# Exploring replacements in a minibinder against an ABC-type phosphate/phosphonate substrate-binding protein

The target was the substrate-binding protein of an ABC-type phosphate/phosphonate transport system from Alphaproteobacteria, or possibly one domain of it.

Target sequence: MPHDIPSLDTPQPFAFLPMYDWPEVRSETDRLWSLLREALADLGLSAPSQLERGRELMDGWRDQTLLLGQTCGLPLVRHLLDSVCVIGSPDYGLPGCPPGHYCSVVVVREEDPAVSLGDLRGRRLAFNHPGSQSGEGALRHMLAPLAEGKPFFSSVMETGSHRAALKSVAAGDADAATLDAMSYRLAQAHEPAARSVRVLLATPPTPGLPMITSKANRERVPLLRQAVAAAVAAAPQDLRTALSLHGFAAFDADDYGVIAERDRHAAALGYPVLA

Starting minibinder: MKVNQFEASIAINDALEEAEKKRGKLTTKQIAKISDQLSEELLADKLNTLEQPVKRARELVEEALA

All structures and binding effects here are model predictions, and experiments might show something different.

## Candidate 1: I31→M

Replacing I31, in the binder's second helix, with methionine gave a predicted loss in binding. The isoleucine had rested against the target's P98, whereas methionine found no stable partner, and the binder's T28 also lost touch with the target's F251. A compact, branched side chain may sit on this proline more securely than a flexible one. The starting sequence remained the working design.

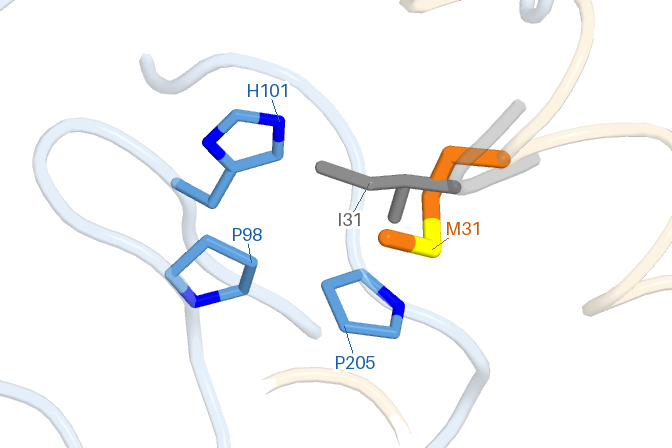
I31→M near the target's P98, H101 and P205, with the old side chain in gray, the new one in orange and target residues in blue. Only one of the repeated predictions is pictured each time, with dashes for its possible hydrogen bonds; the discussion ignores those that don't recur across predictions.

## Candidate 2: F6→Y

F6→Y, in the first helix, was predicted to improve binding. Phenylalanine had lain against the target's strand residues V199 and L201, with a hydrogen bond between its backbone and that of L200. Tyrosine lost that bond but kept the nonpolar contacts and also reached A202. Its hydroxyl lengthens the side chain, so broader coverage of the strand may explain the gain. This candidate became the working design.

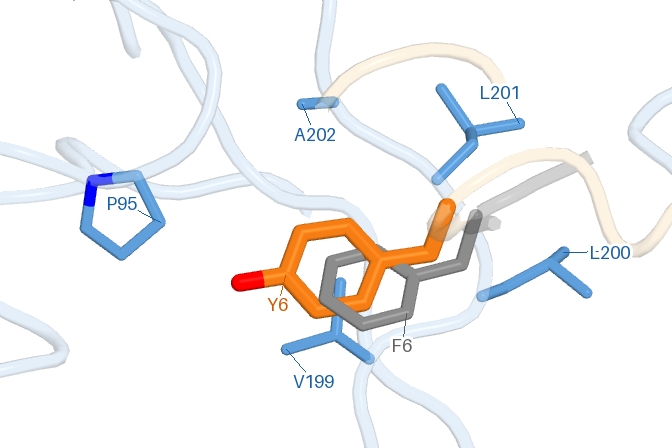
F6→Y beside the target's V199, L200, L201 and A202.

## Candidate 3: S35→W

The candidate carrying S35→W in the second helix outperformed the working design in silico. Both serine and tryptophan touched the target's P204 and P205, while the binder's I31 lost a contact with the target's H101. Proline rings often stack well against aromatic faces, and the broad indole probably covered this loop more fully than serine could. W35 was carried forward alongside Y6.

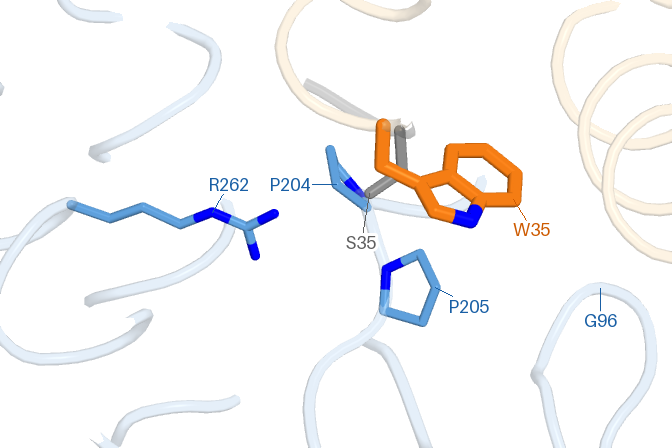
S35→W with the target's G96, P204, P205 and R262.

## Candidate 4: A32→L

A32→L, also in the second helix, produced a large predicted loss. Alanine had touched the target's V258, and leucine added P205 and T206. Farther away, the binder's K2 gained a hydrogen bond to the target's S116 and a salt bridge to D119. However, the binder's T28 lost both its packing and its hydrogen bond with the target's D255, and I31 came off the target's P98.

The larger side chain may have wedged this end of the helix away from the surface, showing how new contacts can come at the expense of existing ones. A32 was retained.

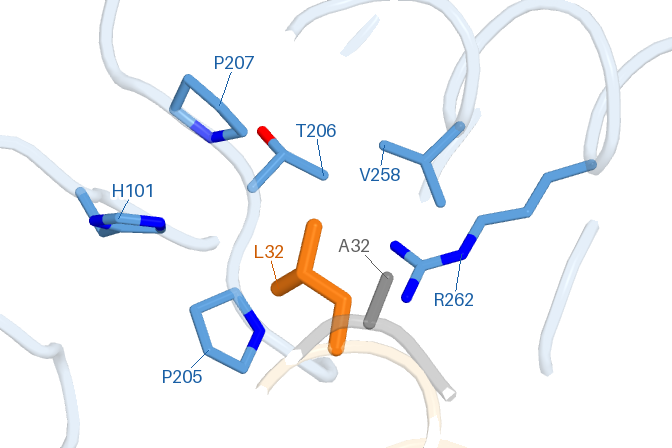
A32→L among the target's P205, T206, P207 and V258.

## Candidate 5: L43→Q/P53→A

Together, L43→Q and P53→A were expected to enhance affinity. In the second helix, glutamine met the target's L117 and M142 just as leucine had. Position 53, in the third helix, had no lasting contact with the target before or after.

The contacts did not explain the gain. Glutamine might suit a partly exposed site, and alanine generally favors a helix more than proline does, but neither replacement was tested alone. Both joined Y6 and W35 in the working design.

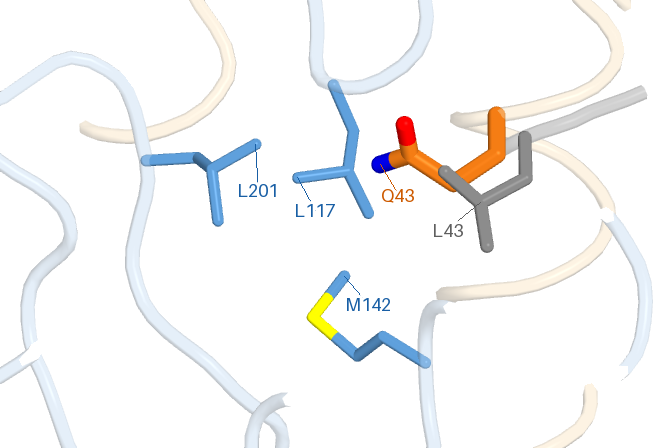
L43→Q next to the target's L117, M142 and L201.

## Candidate 6: K2→Y/N13→Y

With K2→Y/N13→Y, the design was expected to be a much weaker binder. Y2, in the binder's N-terminal loop, touched the target's V115 as lysine had. Y13, in the first helix, still lay along the target's G96, C97 and P98 but lacked asparagine's hydrogen bond to the C97 backbone.

The binder's T28 also separated from the target's D255, and I31 from P98, the same losses seen with A32→L. A bulky ring at position 13 could have disturbed the neighboring helix's fit, although the paired change left the cause uncertain. Neither replacement was kept.

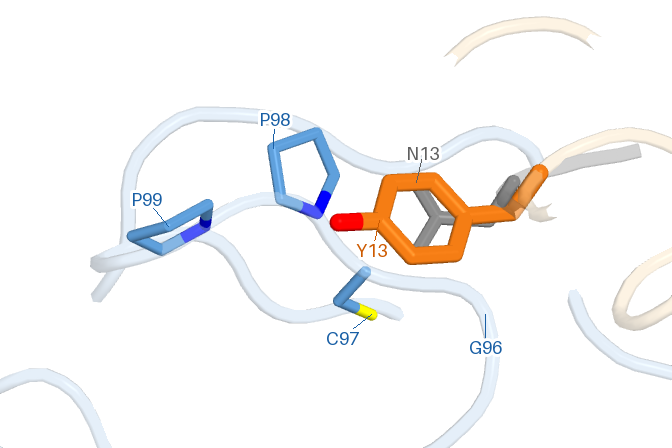
N13→Y along the target's G96, C97, P98 and P99.

## Candidate 7: D36→M/Q43→M

D36→M/Q43→M, both in the second helix, was predicted to impair binding. The aspartate had formed a hydrogen bond with the target's H141 and a salt bridge with R262. Methionine, which is uncharged, merely lay against R262 and P204. At position 43, methionine kept the target's M142 but exchanged L117 for L146, and the binder's Q5 gained contact with the target's S116.

Removing a well-matched negative charge was a plausible cause, though the change at position 43 may also have contributed. The working design kept D36 and Q43.

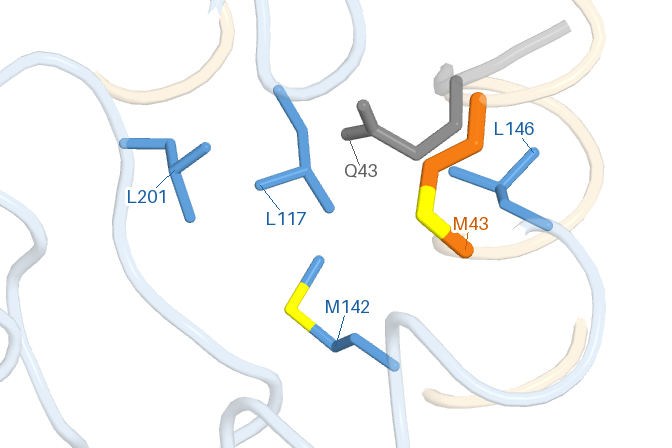
Q43→M with the target's L117, M142, L146 and L201.

## Candidate 8: K2→R

K2→R left predicted binding essentially unchanged. Arginine preserved the positive charge and the contact with the target's V115, and it added a hydrogen bond to S116. Such a bond near a chain end may be worth little, since water competes for the same groups. Lysine stayed.

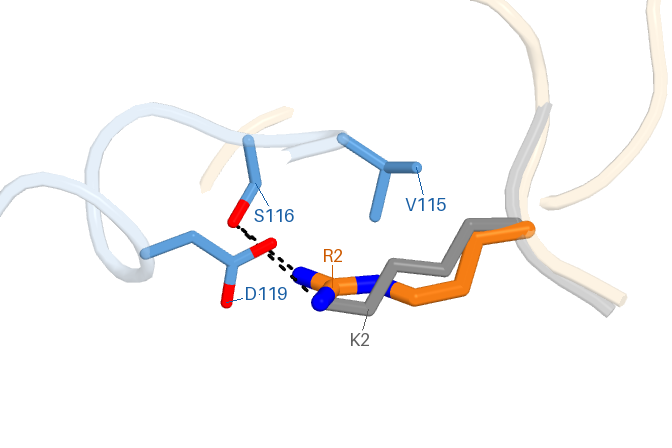
K2→R near the target's V115, S116 and D119.

## Candidate 9: K29→Y

The K29→Y candidate performed about as well in silico as the working design. This second-helix lysine had no consistent target partner, while tyrosine reached the target's V258. The added contact was perhaps too peripheral to bury much surface, and the replacement was not adopted.

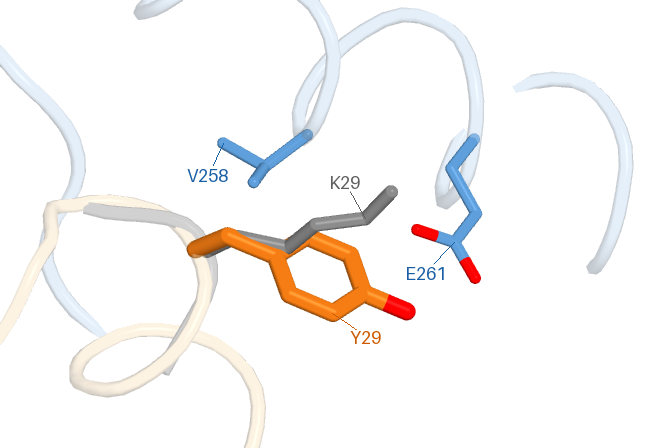
K29→Y beside the target's V258 and E261.

## Candidate 10: W35→Y

W35→Y was expected to reduce affinity sharply. The binder shifted on the target, with tyrosine keeping P204, leaving P205, touching M142 and forming a hydrogen bond to the A202 backbone. The binder's Y6 regained a backbone hydrogen bond with the target's L200, and S9 touched A202 and bonded to its backbone. Meanwhile, the binder's K2 lost the target's V115, and N13 lost both its contact and its hydrogen bond with C97.

An aromatic ring alone was apparently not enough here. Tyrosine's different shape and polar tip may have drawn the binder into a less favorable position, despite the new hydrogen bonds. W35 remained.

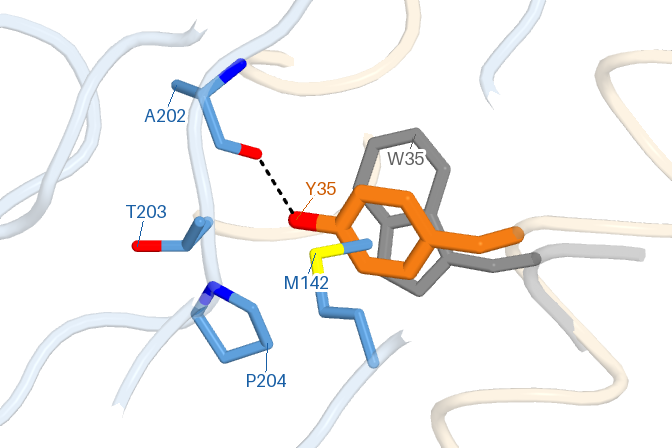
W35→Y with the target's M142, A202, T203 and P204, the old binder superimposed on the new pose.

## Candidate 11: I10→Q

No clear predicted gain or loss followed I10→Q in the first helix. Both side chains leaned on the target's P95. Glutamine's methylene groups can probably supply this contact while its amide stays near water. The working design retained I10.

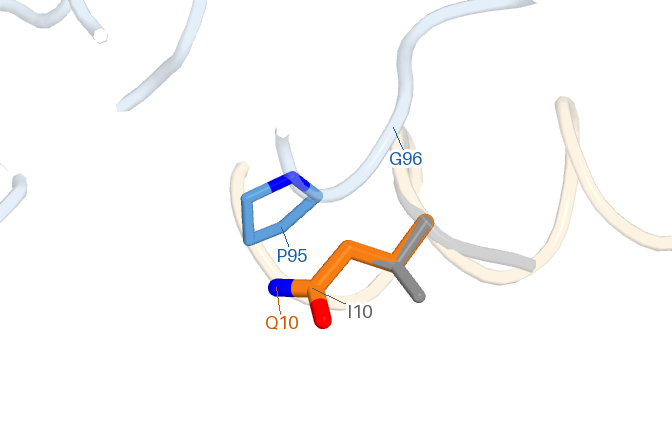
I10→Q next to the target's P95 and G96.

## Candidate 12: W35→A

The W35→A candidate underperformed in silico. Alanine still touched the target's P204 and P205, as serine and tryptophan had, so the identity of the partners did not explain the drop. Both small residues fell short of tryptophan, suggesting that the area covered on the prolines mattered. Tryptophan was again kept.

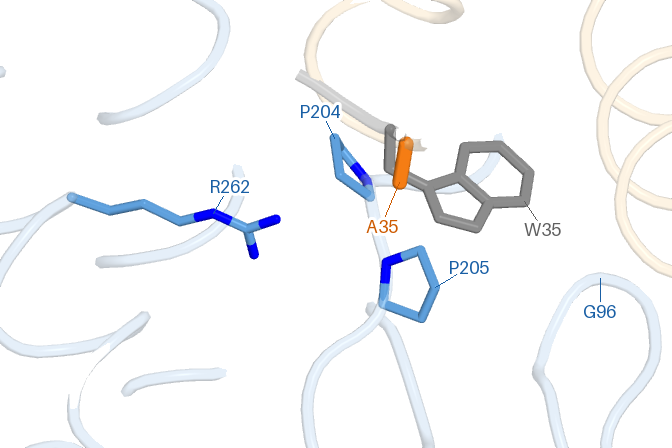
W35→A with the target's G96, P204, P205 and R262.

## Candidate 13: A66→R

A66→R was expected to leave affinity about the same. Neither residue at the binder's C-terminus engaged the target, so the added charge presumably faced solvent. The replacement was not carried forward.

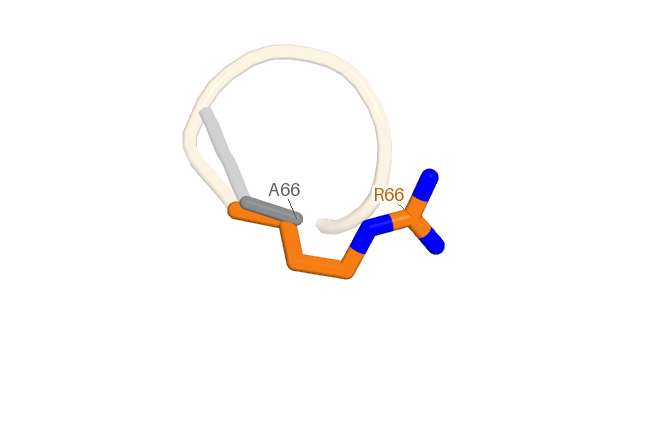
A66→R, with no target residue close enough to be drawn.

## Candidate 14: K2→G

Removing a side chain altogether with K2→G made no appreciable difference to predicted binding. Glycine gave up lysine's contact with the target's V115, which suggested that neither this contact nor the charge contributed much. The working design was unchanged.

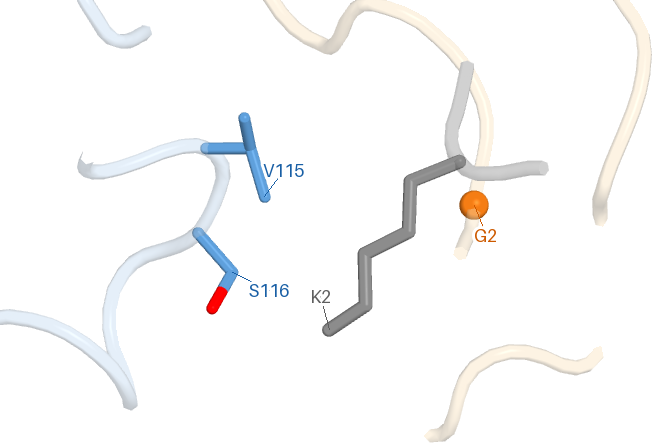
K2→G near the target's V115 and S116.

## Candidate 15: K2→M

K2→M was likewise neutral in silico. Where lysine had rested on the target's V115, methionine only grazed V115 and S116, and K2 was retained. The tolerance for arginine, glycine and methionine pointed toward N13→Y as the likelier problem in candidate 6, although neither tyrosine there had been tested alone.

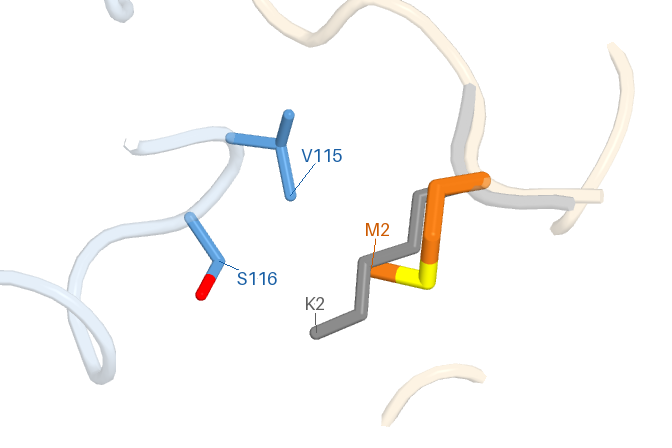
K2→M beside the target's V115 and S116.

## Candidate 16: T28→V

With T28→V in the second helix, the design was expected to bind about as strongly as before. Valine has nearly threonine's shape but no hydroxyl, so it kept contact with the target's P207, F251 and D255 while losing the hydrogen bond to D255. The fit of a small, branched side chain therefore seemed more important than that bond. T28 stayed in place.

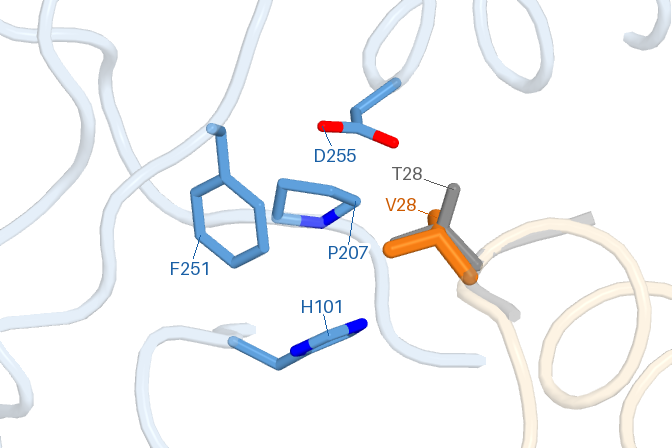
T28→V among the target's H101, P207, F251 and D255.

## Candidate 17: N13→Q

Predicted affinity held steady with N13→Q. The longer amide still lay along the target's G96, C97 and P98 but no longer bonded to the C97 backbone. Losing that bond was thus unlikely, by itself, to explain candidate 6, leaving tyrosine's bulk as a more plausible cause. N13 was kept.

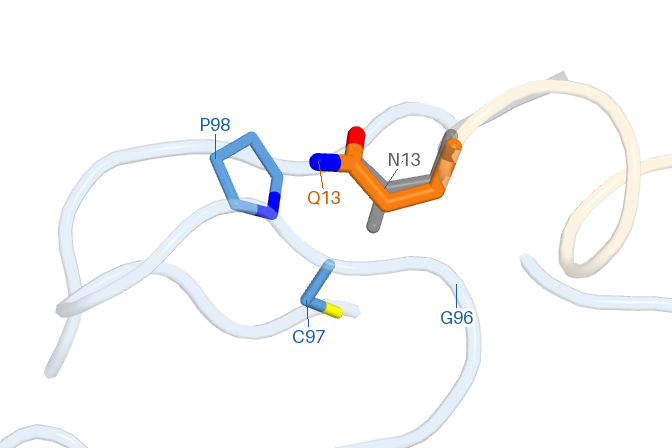
N13→Q along the target's G96, C97 and P98.

## The final design

The best design overall was candidate 5, which carried F6→Y/S35→W/L43→Q/P53→A. It was expected to be a much stronger binder than the starting sequence, and its interface was predicted with confidence.

Final minibinder: MKVNQYEASIAINDALEEAEKKRGKLTTKQIAKIWDQLSEELQADKLNTLEQAVKRARELVEEALA

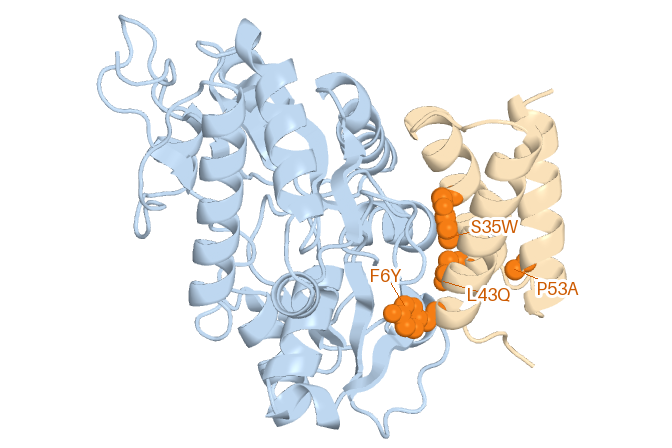
The whole final complex, with the target in pale blue, the binder in pale orange and the side chains that differ from the start as orange spheres.

## What this target wants from a binder

The predictions favored two aromatic anchors on the binder: tyrosine at position 6, against the target's V199 and A202, and tryptophan at position 35, over P204 and P205. At position 35, serine and alanine were less favorable, and tyrosine fell far short of tryptophan.

Near W35, the models preferred compact side chains, with threonine or valine at position 28 against the target's P207, F251 and D255, isoleucine at 31 on P98, and alanine at 32 by V258. They also supported keeping D36 opposite the target's H141 and R262, and Q43 against L117 and M142 together with A53 away from the interface, though these preferences came only from paired replacements.

The first helix accepted isoleucine or glutamine at position 10, by the target's P95, and either amide at 13, along G96 to P98. Single replacements at binder positions 2, 29 and 66 made little predicted difference.

The predictions argued against methionine at 31, added bulk at 32 and, less certainly, a large ring at 13 or loss of the charge at 36. Overall, they favored keeping the second helix closely seated on the target's proline-rich loops over collecting extra hydrogen bonds at the edges.